An aspartate in a loop of the target, a FlgD/Vpr Ig-like domain-containing protein from the FCB group, lay between a run of strand residues and a polar stretch of loop. The binder was a 114-residue nanobody, numbered here sequentially along its chain rather than by an antibody scheme.

Target: MQIEEGLSITEKSGTRIGEFVLHQNYPNPFNPETVIEYQLPRAADVEISIFNLQGQKMTTLVQEYRSAGSHKIIWDGTDKYSQQVASGVYLYQLKIGKFMQVKKMMLLR

Starting nanobody: QVQLVESGGGLVQAEGSLRLSCLVSGDVPSLAIMGWYRQAPGKQREFVARIRGADSTYYADSVRGRFTISKDNSKKTLYLQMGSLQPEDTAVYYCRLLGEGVYWGQGTQVTVSS

Predicted starting complex, target first:
């Protein structure tokens, strides 16, 4: 799995600008719920997915068209079969077309 | 803004059945996790069941085989079918939804008499 960090545009600005942003989850570490925030400069088809460190997809939290603005979604530490996943490090990914940003989070039960 | 309203609680004899409903209003992501929790007098609120999508379900050990969670997206309603009820199932039952925030209903009382 190829993972890209955010764009250099964010380095130039203390001002909100038109870019996709994936924020660090909070709380982190979490047990078992965490908030994932993201920003869309324009409406888009958004996918937010959770992976383990082996790159296996645990679940998809968002897969739908979302309006421009700030958004949140909560993950409760369960997989696509509604089973609890083990404590550990997980990746969460914002994907919009070719744009992709990934961050780590720590689940501590 | 999301709101959850439970109904269907009441008094029932042991071995009886009840069906709880949770009406959801507001904008809710299609993959939002929904569930039921309960709180008996003097106890902490505990997990009962959760559902993701149409049919990905999970149950607490104490209710597995007796309770069934389901939802009807066209009616925006989450259900809990409770069978083989016992006095230990007496509690206030709460609907819960994980969307852009954590949302709880007001609760509905279930009382199971011996």
């Amino acid at each position: 799995m190829q993972i890209e960090e955010g764009l250099s545009i964010t380095e130039k600005s203390g001002t909100r600008i038109g870019e996709f942003v994936l924020h660090q989850n909070y709380p982190n570490p979490f047990n078992p719920e965490t908030v994932i925030e993201y920003q869309l400069p324009r409406a888009a088809d958004v996918e937010i997915s959770i992976f383990n460190l082996q790159g296996q997809k645990m679940t998809t939290l968002v897969q739908e068209y979302r309006s421009a603005g700030s958004h949140k979604i909560i993950w409760d530490g369960t997989d696509k079969y509604s089973q609890q996943v083990a404590s550990g490090v997980y990746l969460y990914q914002l994907k919009i077309g070719k744009f992709m940003q990934v961050k780590k989070m720590m689940l501590l039960r | 803004q999301v709101q959850l309203v439970e109904s269907g609680g009441g008094l029932v004899q042991a071995e009886g059945s009840l069906r709880l409903s949770c009406l959801v209003s507001g904008d809710v992501p299609s993959l939002a996790i929904m569930g039921w929790y309960r709180q008996a007098p003097g106890k902490q609120r505990e997990f009962v069941a959760r559902i993701r999508g149409a049919d990905s379900t999970y149950y607490a050990d104490s209710v597995r085989g007796r309770f069934t969670i389901s939802k009807d997206n066209s009616k925006k309603t989450l259900y809990l079918q409770m069978g083989s009820l016992q006095p230990e199932d007496t509690a206030v039952y709460y609907c819960r939804l994980l969307g852009e925030g954590v949302y709880w209903g007001q609760g509905t009382q279930v009382t199971v008499s011996s």

Nothing was measured in the lab; structures and outcomes alike were computed. In the starting model, that aspartate, target D76, paired with binder R52. CDR2 followed the target loop through S82 and Q83, while CDR1 and CDR3 lay against the strands. Each variant carried one mutation and was compared with the parent, the best design up to that point.

## P29→I

The P29→I variant was predicted to be a worse binder than the parent. This CDR1 proline only grazed target E64, R66 and I73, yet with isoleucine the complex could not be modelled reliably. Proline restricts the backbone, so it may have been holding the loop in shape.

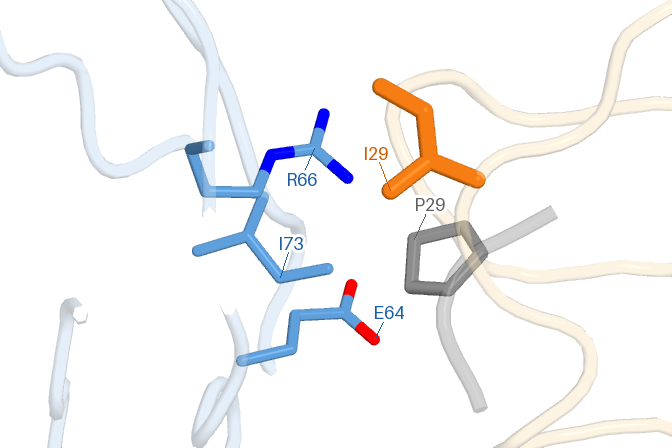
P29→I overlaid on the parent's pose near target E64, R66 and I73, with the old side chain gray, the new one orange and target residues blue. Dashes in these pictures mark polar contacts in a single prediction; some don't hold up in repeat predictions, and the text doesn't count them.

## R96→P

The binder bearing R96→P underperformed the parent by a wide margin in the prediction. R96, at the base of CDR3, had formed a salt bridge with target E33, and the variant found no dependable placement. Proline removes both the charge and a backbone NH, and either loss could have mattered.

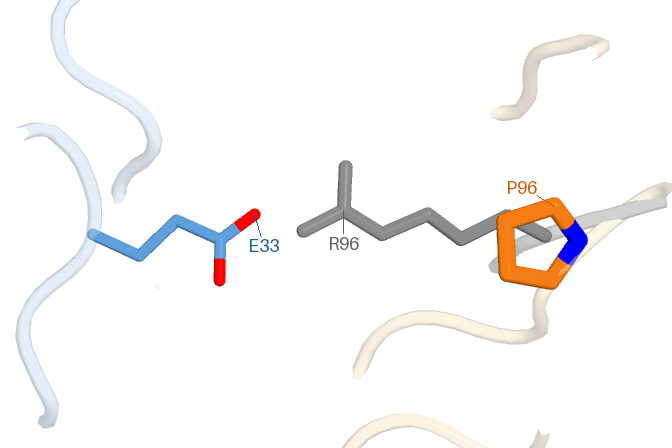
R96→P overlaid on the parent's pose beside target E33.

## V102→E

For V102→E, predicted affinity showed no real departure from the parent, which was retained. The CDR3 valine had skimmed target E33 and I74. Glutamate brought a like charge near E33, while binder L98 gained contact with that residue. Either the effects offset each other or this peripheral position mattered little.

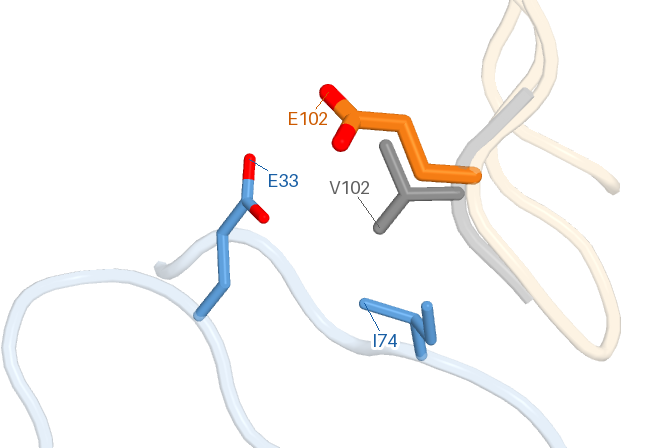
V102→E near target E33 and I74.

## G101→I

G101→I was expected to compromise binding. The CDR3 glycine had made only glancing contact with target I74, and the variant's pose was uncertain. A bulky, β-branched side chain may have been hard to fit into this part of the loop.

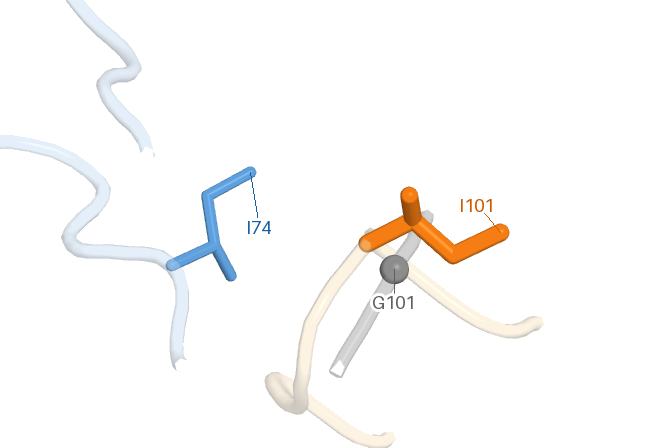
G101→I beside target I74.

## R52→S

Predicted binding by the R52→S variant trailed that of the parent. From CDR2, R52 had formed the salt bridge to target D76 and hydrogen-bonded to T59 and T78, including the latter's backbone. Serine has neither the reach nor the charge for this, which probably explains why no reliable pose emerged.

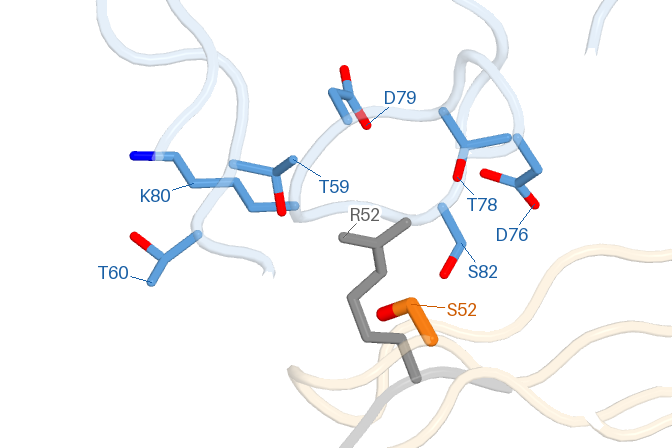
R52→S overlaid on the parent's pose, with target residues including T59, D76 and T78.

## Y58→G

The Y58→G variant was predicted to be a better binder and became the parent. The CDR2 tyrosine had rested against target S82 and Q83, which glycine hardly reached. However, binder R50 gained a salt bridge to D76, and the backbone of binder T57 gained a hydrogen bond to Q83. Removing the ring apparently let CDR2 settle into a better polar fit.

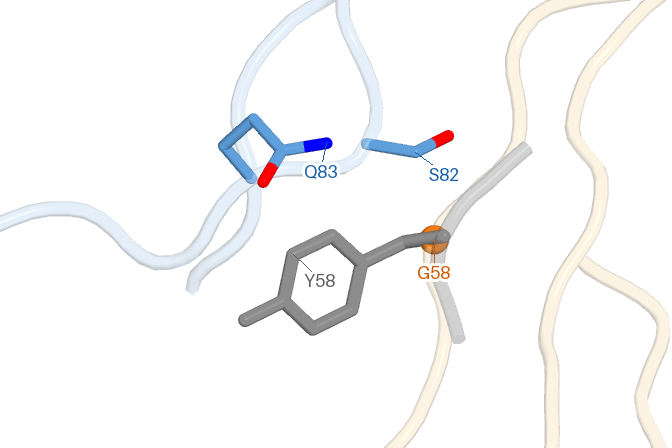
Y58→G beside target S82 and Q83.

## P29→M

The binder bearing P29→M fell far short of the parent in the prediction. The CDR1 proline still only brushed target E64 and R66, and methionine left the docking uncertain. With both a branched and a flexible replacement faring poorly, proline's value seemed to lie in loop conformation.

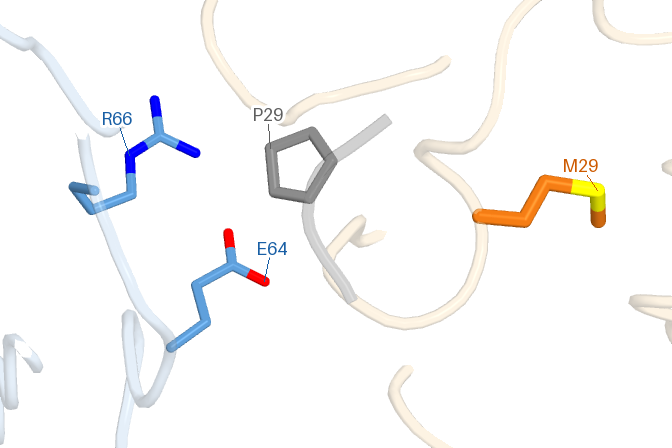
P29→M overlaid on the parent's pose near target E64 and R66.

## R50→Y

With R50→Y, predicted affinity declined steeply. This CDR2 arginine had paired with target D76, leaned on T78 and S82, and hydrogen-bonded to the S82 backbone. The variant could not be placed with confidence. A neutral, rigid ring was presumably a poor substitute for a flexible cation facing an aspartate.

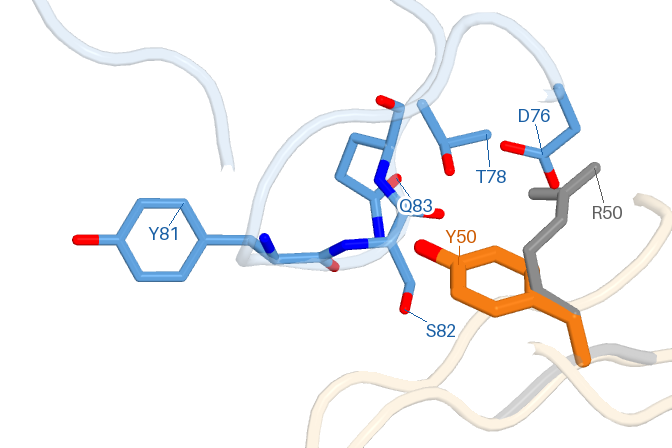
R50→Y overlaid on the parent's pose, with target residues including D76, T78 and S82.

## S56→N

S56→N was expected to weaken binding. The CDR2 serine had hydrogen-bonded to the target's K80 backbone and to S82. Asparagine kept those bonds and added contact with K80 and Y81, but binder T57 lost its backbone bond to Q83. The larger side chain may have nudged the neighbouring backbone out of position.

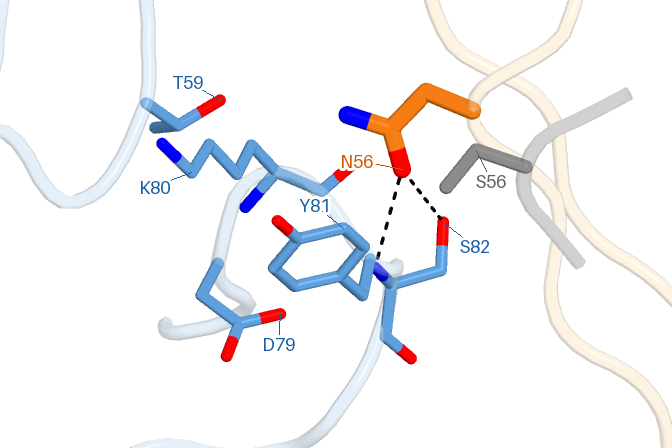
S56→N against the target loop containing K80, Y81 and S82.

## G99→W

Predicted binding by the G99→W variant surpassed that of the parent, and the mutation was carried forward. In the parent, this CDR3 glycine had only skirted target K72, I73 and I74. Tryptophan lay against L61, V62 and I73 and restored a backbone-to-backbone hydrogen bond with I74 seen in the starting model. Covering this hydrophobic patch apparently outweighed the loss of binder S30's hydrogen bonds to target E64.

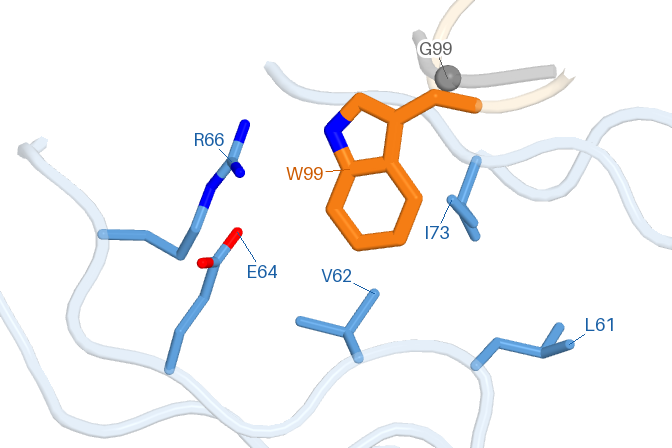
G99→W among target residues including L61, V62 and I73.

## L31→S

The L31→S variant was modelled as a worse binder than the parent. The CDR1 leucine had stretched along target T60, L61, V62 and Q63, whereas serine just grazed L61 and E64. Binder W99 also lost contact with L61, suggesting that leucine and tryptophan worked as a hydrophobic pair. A hydrogen bond gained between binder R52 and the T78 backbone did not compensate.

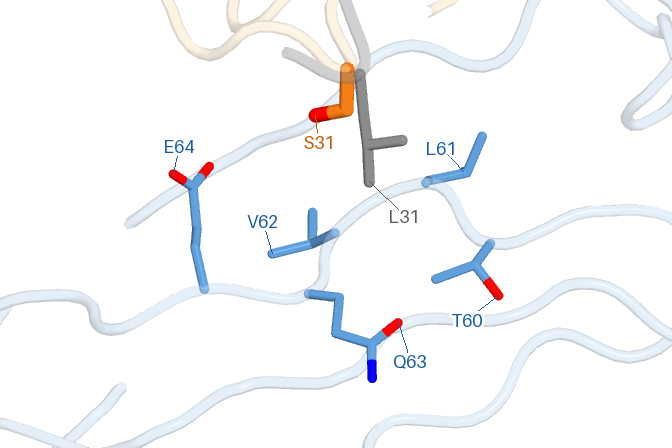
L31→S along the target strand from T60 to E64.

## E100→D

The binder bearing E100→D outperformed the parent in the prediction and replaced it. The shorter CDR3 side chain stayed against target K72 but gave up the salt bridge to R66. Meanwhile, binder W99 gained contact with E64, and binder R52 with K80. Exposed salt bridges often contribute little, and the closer fit elsewhere may have been worth more.

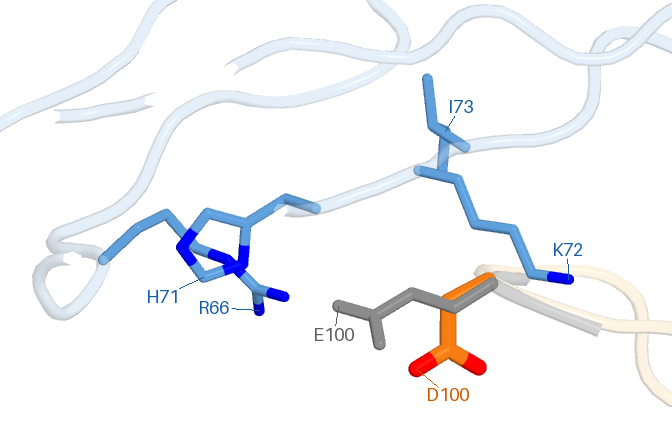
E100→D near target R66 and K72.

## W99→V

With W99→V, predicted affinity dropped sharply below the parent's. Valine kept CDR3's backbone bond to target I74 but lost the tryptophan's contacts with L61, V62, E64 and I73. Binder L31 also slipped off Q63 and R52 off K80, although binder I33 gained contact with D76. Valine was probably too short to span the patch.

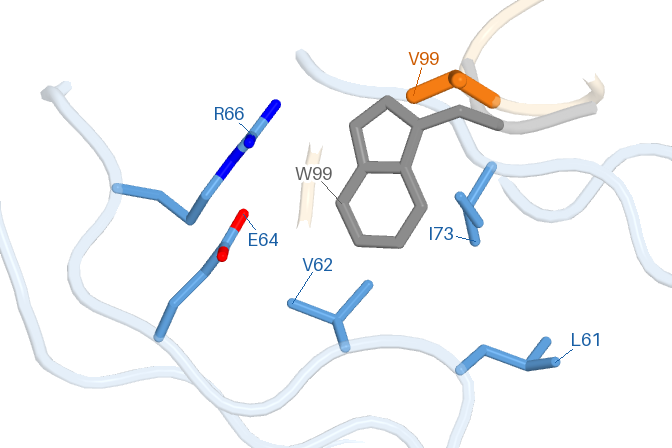
W99→V facing target L61, V62, E64 and I73.

## G101→S

G101→S was expected to improve binding and was kept. Like glycine, serine made only marginal contact with target I74, so the contacts did not explain the gain. Given the earlier isoleucine result, this CDR3 position may accommodate a small polar side chain but not a bulky one.

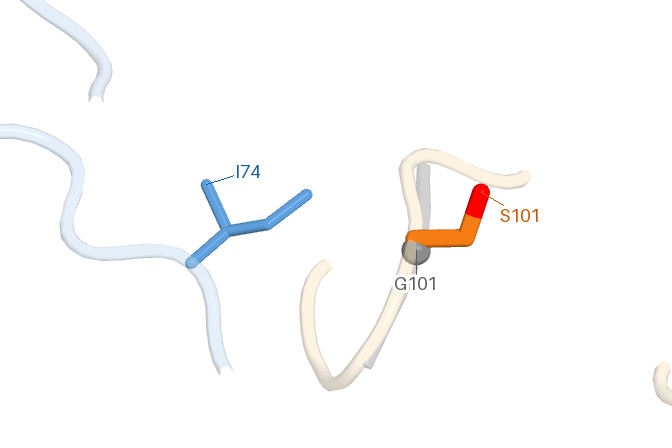
G101→S beside target I74.

## A32→S

Predicted binding by the A32→S variant lagged behind the parent's. Neither residue at this CDR1 position touched the target consistently, but binder R52 lost its hydrogen bond to the D79 backbone and its contact with K80. The added hydroxyl may have disturbed how the binder's own loops fitted together.

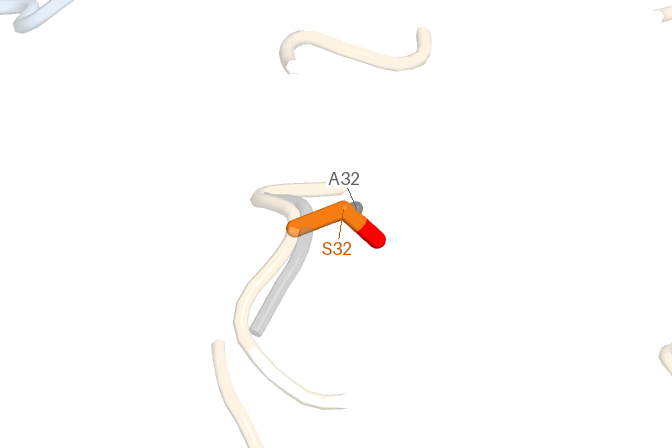
A32→S, with no target residue close enough to be drawn.

## G53→A

The G53→A variant was predicted to bind better and became the parent. This CDR2 position had no lasting target contact before or after, but the adjacent R52 gained hydrogen bonds to target S82 and the T78 backbone. Alanine allows less backbone freedom than glycine and may have steadied the arginine.

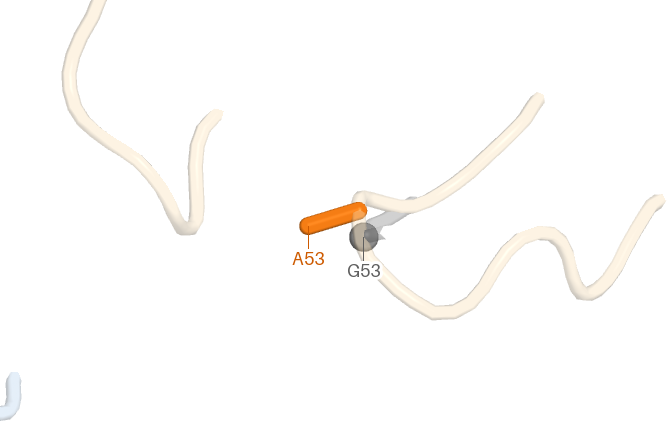
G53→A, with no target residue within drawing range.

## W99→M

The binder bearing W99→M was computed to underperform the parent badly. Methionine preserved CDR3's backbone bond to target I74 but none of the packing against L61, V62, E64 and I73, and binder R52 lost its hydrogen bond to S82. Together with valine, this suggested that hydrophobicity alone was insufficient and that the indole's broad face mattered.

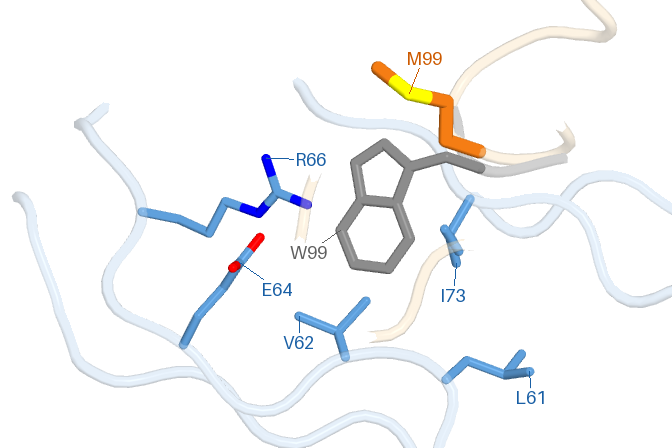
W99→M facing target L61, V62, E64 and I73.

## What the target wanted

The best design combined G53→A, Y58→G, G99→W, E100→D and G101→S. It was predicted to bind far better than the starting nanobody, with a confidently modelled interface.

Final nanobody: QVQLVESGGGLVQAEGSLRLSCLVSGDVPSLAIMGWYRQAPGKQREFVARIRAADSTGYADSVRGRFTISKDNSKKTLYLQMGSLQPEDTAVYYCRLLWDSVYWGQGTQVTVSS

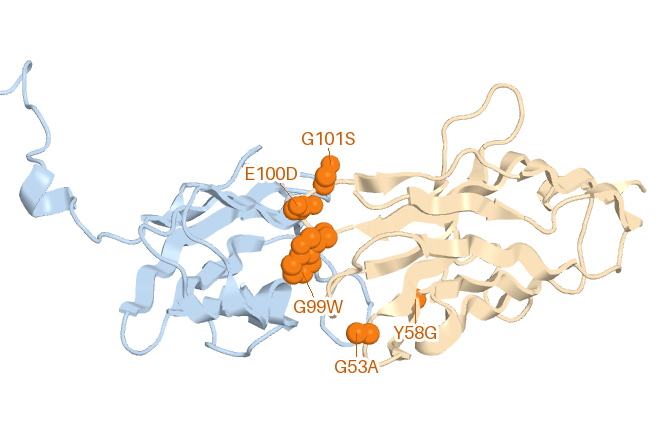
The final complex, with the target pale blue, the binder pale orange and side chains that differ from the start as orange spheres.

On the target's strands, the predictions favored substantial hydrophobic side chains: binder L31 along T60 to Q63, and W99 over L61, V62, E64 and I73, with its backbone bonded to I74. Binder L98 lay against I74 and D76, though it was never varied. At binder position 100, beside target K72, aspartate was preferred to glutamate even without the R66 salt bridge.

On the target's loops, they favored arginines: binder R50 paired with D76, R96 with E33, and R52 hydrogen-bonded to T78, D79 and S82. A small S56 and a glycine at 58 appeared to let CDR2 hydrogen-bond closely along target K80 to Q83. Among binder positions with little or no contact, P29, A32, A53 and S101 were preferred.

The predictions argued against replacing those arginines or P29, shrinking L31 or W99, adding a hydroxyl at binder position 32, and adding bulk at 56, 58 or, beyond serine, 101.